Engineer: The target is a RelE/ParE family toxin from a Shinella type II toxin-antitoxin system. Its site spans strands, loops and helical turns.

The target sequence is MRKVLLAPPARTFVAQEMRYLRDRNPAAATAFRASLSRLGRQLARFPQSGFLREDIPLGGIYRIVFGDYRADYELVADAVLILLVRHGRQAESGLPVDDDADYEAP

The starting nanobody is EVQLVESGGGLVQPGRSLTLSCAASGSISDEYLMGWYRQAPGKQRELVAAILGGTLMYADSVKGRFTISRDNAKNSIYLQMNSLRPEDTALYYCARTDLDGGRRTYWGQGTQVTVSS

Predicted complex (target, then binder):
């Protein structure tokens, strides 16, 4: 089974979403934590179960829907690295959300 | 913004060891995926080892023989390569991958490792 890690932006989203949900709907916070845990176990056993993104120049990025969210992840050696977690709106469309211009390019 | 300079490559006999070094001019803090990649002639570049925070990651082909490490005081990462084999012959690259909001990779120029009798 592979290790499953959260990259810093994904970790930040998870922490912020947990705080937001706990403040407004504790049952939703519990459900989110449970769905994230289930995703982790799924990816540890079946790392290629997501949808492979072919709409970006960087190969090997997968997307998977869990609950009301989507995760972008990649396989890094013997691990699964979850790069981003976002709210799911069009999870099955293949939109290039990772090409969002929120960061300054080198 | 970040420059990466690899060193430590050379010609060695099978079974011997080498240590590669990568000095960075920019941050290599816990938030970046730092990695060693290699490219043999006629082959695609492949990930050999990576470190993110405190987690070490290895390709199956080198697991147990190679060790990646980070020295924050020297702003450097290292690849200790033990029990070298001819199939480890390649140009080895250091890389920093920024994971903030996307994925950007900065590459060094590479250092050659040749394992031959």
């Amino acid at each position: 089974m592979r290790k499953v890690l959260l990259a810093p932006p994904a970790r930040t989203f998870v922490a912020q979403e947990m705080r937001y949900l706990r403040d407004r709907n504790p049952a939703a916070a519990t459900a989110f934590r449970a769905s994230l845990s289930r995703l982790g176990r799924q990816l540890a056993r079946f790392p290629q179960s997501g949808f492979l993104r072919e709409d970006i120049p960087l190969g090997g990025i997968y997307r998977i829907v869990f609950g009301d969210y989507r995760a972008d992840y990649e396989l890094v050696a013997d691990a699964v690295l979850i790069l981003l977690v976002r709210h799911g709106r069009q999870a099955e469309s293949g939109l290039p959300v990772d090409d969002d211009a929120d960061y300054e390019a080198p | 913004e970040v420059q990466l300079v690899e060193s430590g490559g050379g010609l060695v006999q099978p079974g011997r060891s080498l240590t590669l070094s990568c000095a960075a001019s920019g941050s290599i803090s816990d938030e970046y995926l730092m990695g060693w990649y290699r490219q043999a002639p006629g082959k695609q570049r492949e990930l050999v080892a990576a470190i993110l925070g405190g987690t070490l990651m290895y390709a199956d082909s080198v697991k147990g023989r190679f060790t990646i490490s980070r020295d924050n005081a020297k702003n450097s990462i290292y690849l200790q390569m033990n029990s070298l084999r001819p199939e480890d012959t390649a140009l080895y690259y250091c890389a920093r991958t920024d994971l903030d909001g996307g994925r950007r990779t900065y590459w060094g120029q590479g250092t050659q490792v040749t394992v031959s009798s």

Analyst: Every structure and outcome here is predicted, and none is measured. Numbering runs sequentially along each chain, not by an antibody scheme.

Engineer: Call the best design so far the parent sequence. Say whether Arg104Lys, in the binder's CDR3, raises binding.

Analyst: It doesn't; predicted binding drops. Both side chains are positive, and neither version docks convincingly, so contacts offer no explanation.

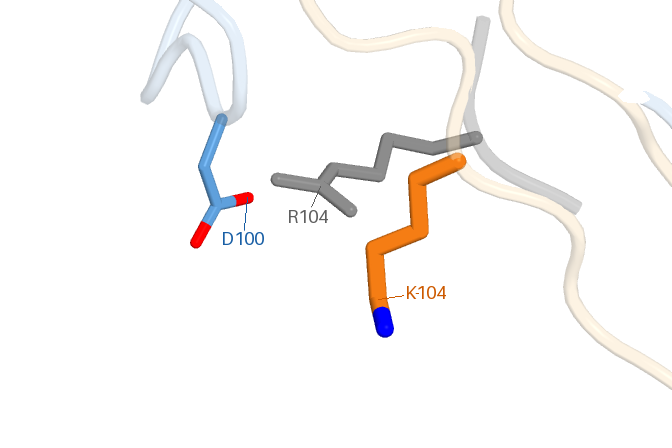
Arg104Lys near target Asp100, with the old side chain overlaid in gray, the new in orange and the target in blue. These views use one predicted model apiece and draw its polar contacts as dashes; only those that persist from model to model count as bonds in the text.

Engineer: I'm curious whether Leu56Thr, in CDR2, leaves the target bound more firmly.

Analyst: Yes, far more firmly in the model, and this becomes the parent sequence. A credible pose appears, with a backbone hydrogen bond between Thr56 and target Lys3. A polar residue may suit this spot better than leucine.

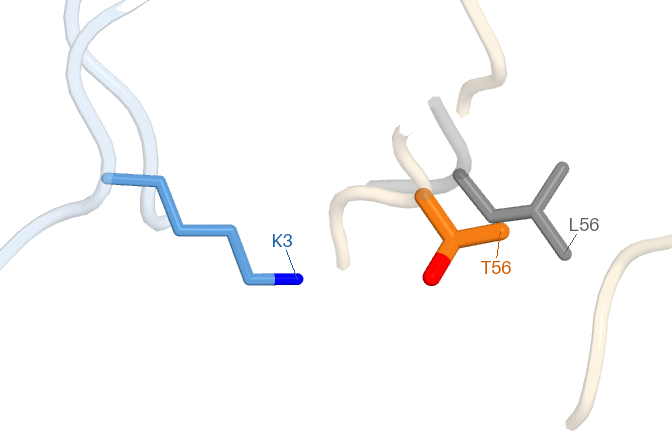
Leu56Thr beside target Lys3.

Engineer: Assess whether Arg103Tyr, in CDR3, damages binding.

Analyst: It does; predicted binding suffers badly. Arginine forms a salt bridge with target Glu74, which neutral tyrosine cannot, and the variant finds no reliable pose.

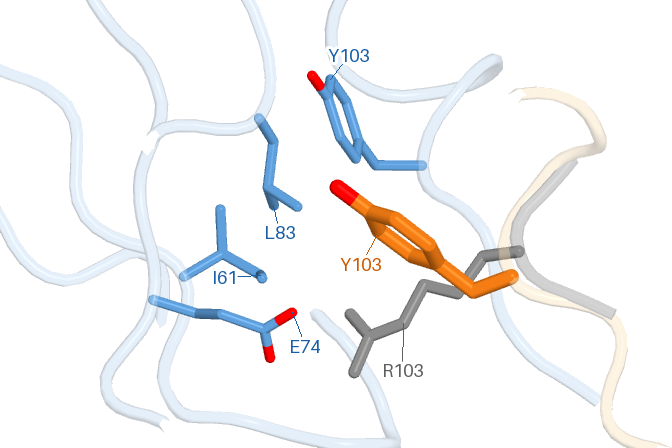
Arg103Tyr overlaid near target Ile61, Glu74, Leu83 and Tyr103.

Engineer: Say whether Leu99Val, also in CDR3, raises binding.

Analyst: It doesn't; computed binding falls sharply and the pose becomes uncertain. Leucine rests against target Ala7, Pro8 and Leu81, a nonpolar patch that valine is probably too short to cover.

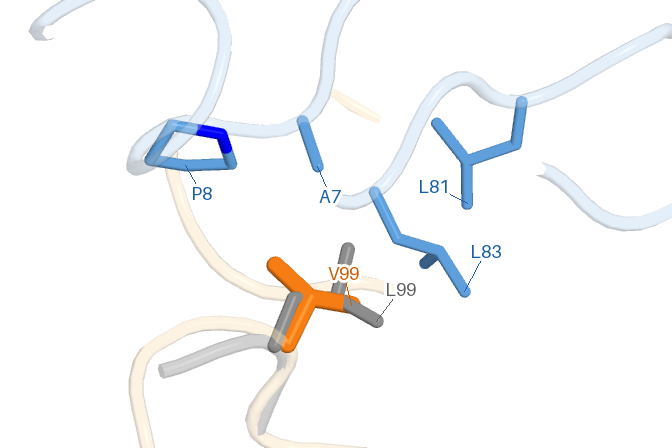
Leu99Val overlaid near target Ala7, Pro8, Leu81 and Leu83.

Engineer: Does Met57Gly+Tyr58Val, in CDR2, hold the target more firmly?

Analyst: No, far less firmly by prediction, with no dependable pose. In the parent sequence, Met57 lies against target Val76 and Ala79, while Tyr58 makes backbone hydrogen bonds with target Asp78. Glycine removes a nonpolar side chain and valine might disturb those bonds, but their effects can't be separated.

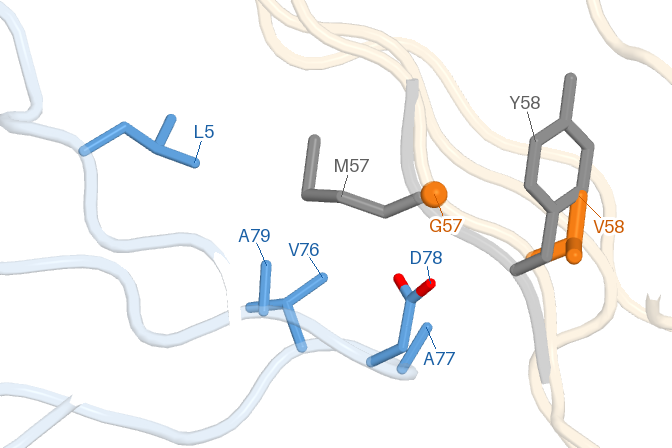
Met57Gly+Tyr58Val overlaid near target Leu5, Val76, Ala77, Asp78 and Ala79.

Engineer: Assess whether Arg103Lys damages binding.

Analyst: It does; modelled binding suffers heavily and the docking is unresolved. Lysine keeps the charge, so arginine's longer reach and forked tip may matter opposite target Glu74.

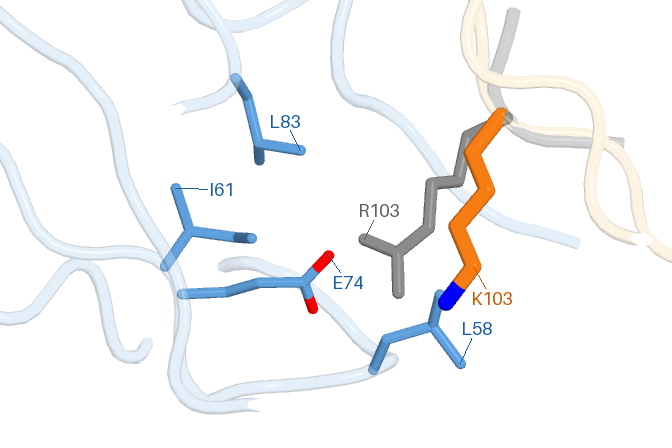
Arg103Lys overlaid near target Leu58, Ile61, Glu74 and Leu83.

Engineer: Say whether Ala59Leu, in CDR2, raises binding.

Analyst: It doesn't; it greatly lowers expected binding and leaves no trustworthy pose. Alanine just grazes target Ala77, and there may be no room for leucine.

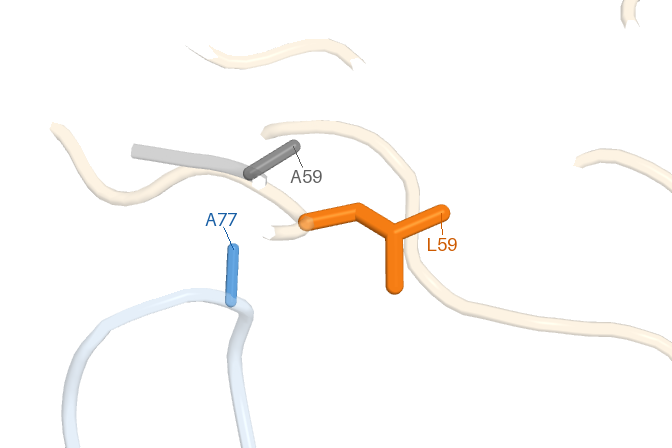
Ala59Leu beside target Ala77.

Engineer: I'd appreciate your view on whether Tyr58Gln+Leu99Trp holds the target more firmly.

Analyst: Yes, more firmly in the prediction, and both changes carry forward. Gln58 keeps the backbone bonds with target Asp78. Trp99 retains leucine's contacts and adds target Pro9 and Leu83. The pose shifts, bringing binder Met57 against target Leu5, and binder Arg104 into packing and a salt bridge with target Asp98. Wider nonpolar coverage plausibly helps, though neither change is tested alone.

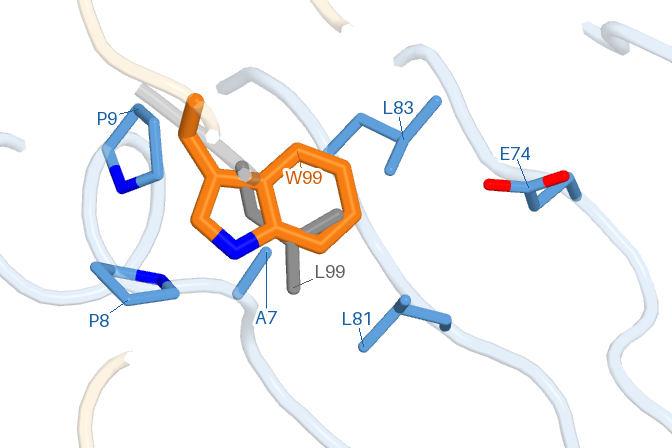
Leu99Trp overlaid among target Ala7, Pro8, Pro9, Glu74, Leu81 and Leu83.

Engineer: Assess whether Thr56Glu damages binding.

Analyst: It doesn't; predicted binding is about stable, and threonine stays. The backbone bond with target Lys3 persists, though binder Arg104 stops packing against target Asp98. Either polar residue seems acceptable, with no evident reward for a negative charge.

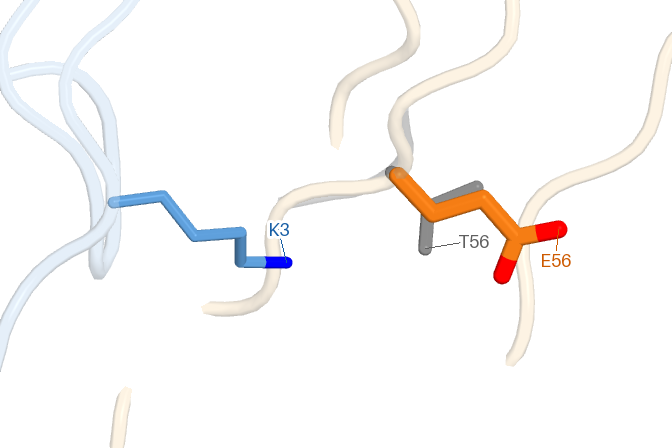
Thr56Glu beside target Lys3.

Engineer: Say whether Glu31Ile+Arg103Lys raises binding.

Analyst: It doesn't; computed binding declines. Position 31, in CDR1, only brushes target Pro8 either way. Lys103 keeps the salt bridge with target Glu74 but loses arginine's contact with target Leu58. Binder Arg104 also parts from target Asp98, and binder Trp107 from target Tyr103. Given the earlier lysine variant, charge alone looks insufficient, though Ile31 may contribute.

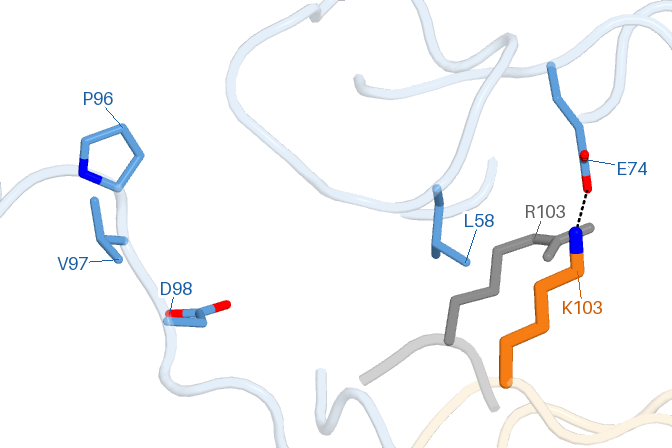
Arg103Lys among target Leu58, Glu74, Pro96, Val97 and Asp98.

Engineer: Does Arg103Tyr, on the current parent sequence, bind more firmly?

Analyst: No, far less firmly in the model. Tyrosine hydrogen-bonds to target Glu74, meets target Leu83 and makes backbone bonds with target Pro96 and Asp98. These apparently can't replace the salt bridge and the packing against target Leu58. Binder Trp107 also loses target Tyr103.

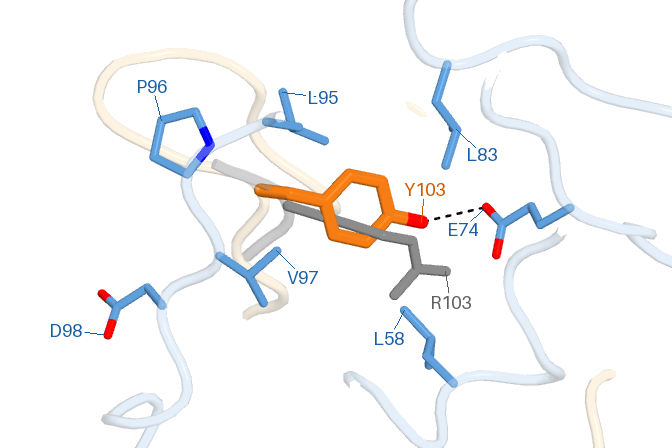
Arg103Tyr among target Leu58, Glu74, Leu83, Pro96 and Asp98.

Engineer: Assess whether Trp99Phe damages binding.

Analyst: It doesn't; predicted binding improves, and Phe99 joins the parent sequence. It covers the same target residues, Ala7, Pro8, Pro9, Leu81 and Leu83, although binder Arg104 loses its contacts with target Asp98. The smaller, wholly nonpolar ring may fit this patch more comfortably.

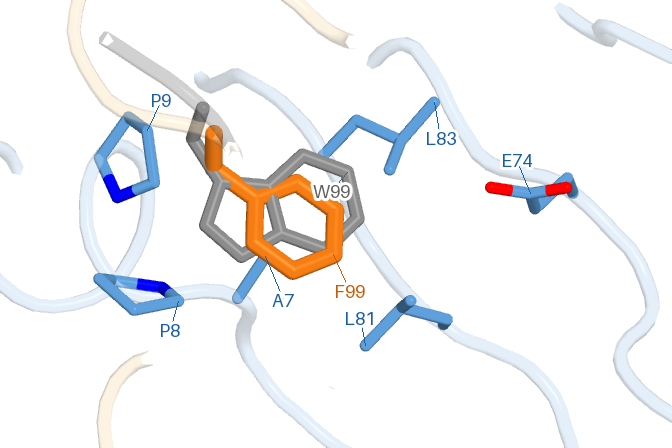
Trp99Phe among target Ala7, Pro8, Pro9, Glu74, Leu81 and Leu83.

Engineer: Say whether Met34Leu, in CDR1, raises binding.

Analyst: It doesn't; expected binding is essentially flat, so methionine stays. Neither residue makes lasting contact with the target, which probably explains the indifference.

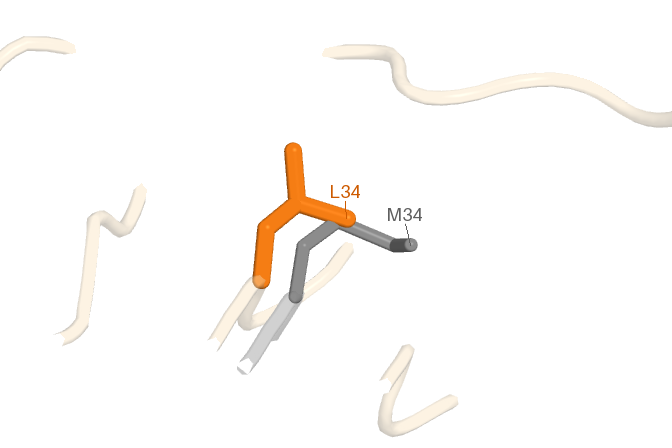
Met34Leu, with no target residue near enough to draw.

Engineer: I'm curious whether Met57Leu leaves the target bound more firmly.

Analyst: No, less firmly as modelled. Leucine still meets target Leu5, Val76 and Ala79, but binder Leu52 loses target Leu5, and binder Arg103 loses a backbone bond with target Pro96. A branched side chain may seat the binder less well than flexible methionine.

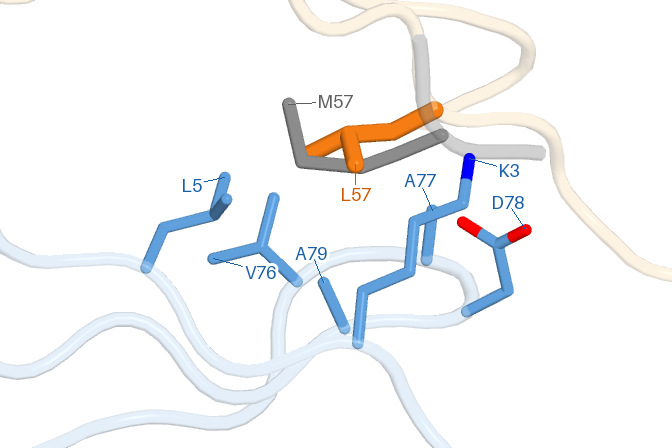
Met57Leu near target Lys3, Leu5, Val76 and Ala79.

Engineer: Assess whether Glu31Tyr damages binding.

Analyst: It does; computed binding suffers. Tyrosine skims target Arg11 as well as Pro8, while binder Arg103 loses its backbone bond with target Pro96. Such light contacts don't clearly explain the decline.

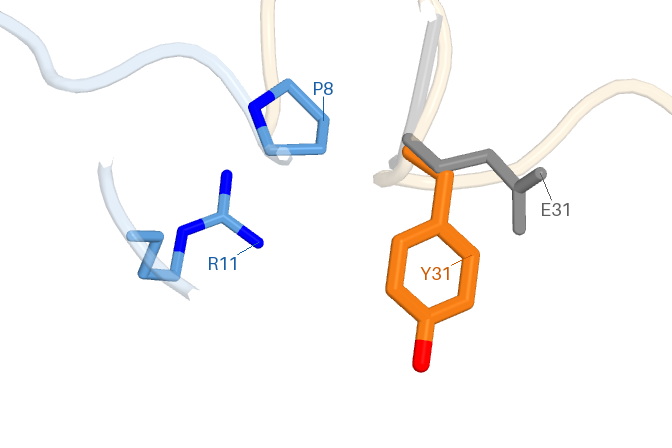
Glu31Tyr beside target Pro8 and Arg11.

Engineer: Say whether Met57Phe raises binding.

Analyst: It doesn't; predicted binding falls steeply. The ring keeps methionine's contacts with target Leu5, Val76 and Ala79, and binder Arg103 gains a salt bridge with target Asp98, yet binder Leu52 again loses target Leu5. Rigid bulk may hold CDR2 away from this surface.

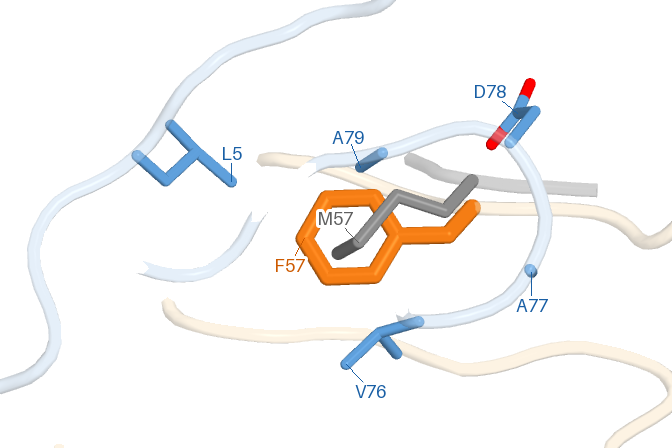
Met57Phe near target Leu5, Val76, Ala77, Asp78 and Ala79.

Engineer: Which variant ranks highest overall?

Analyst: The one carrying Leu56Thr+Tyr58Gln+Leu99Phe. It is predicted to bind far better than the start, with moderate confidence in its interface.

Its sequence is EVQLVESGGGLVQPGRSLTLSCAASGSISDEYLMGWYRQAPGKQRELVAAILGGTTMQADSVKGRFTISRDNAKNSIYLQMNSLRPEDTALYYCARTDFDGGRRTYWGQGTQVTVSS

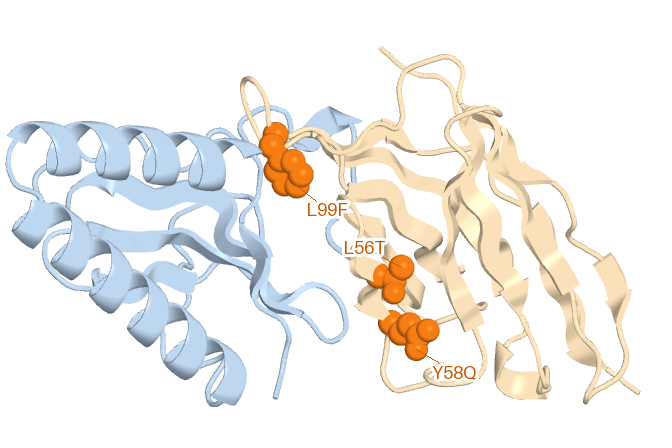
The final complex, with the target pale blue, the binder pale orange and the changed side chains as orange spheres.

Engineer: What does this target want from a binder?

Analyst: In CDR3, the predictions favor phenylalanine at 99, spread over the nonpolar patch around target Pro8 and Leu81. They favor arginine at 103, which pairs with target Glu74, lies against target Leu58 and Val97, and bonds to the backbone of target Pro96.

In CDR2, they favor a polar residue at 56 beside target Lys3, and flexible methionine at 57 against target Leu5, Val76 and Ala79. Gln58 supplies backbone bonds with target Asp78.

Supporting contacts join binder Leu52 and Thr55 to target Leu5, binder Arg104 to target Asp102, and binder Thr105 to target Tyr103. From the binder's framework, Leu47 meets target Val76 and Ala77, and Lys63 pairs with target Asp78.

The predictions disfavor lysine or tyrosine at binder position 103, valine at 99, leucine or phenylalanine at 57, leucine at 56 or 59, tyrosine at 31 and, in the starting sequence, lysine at 104.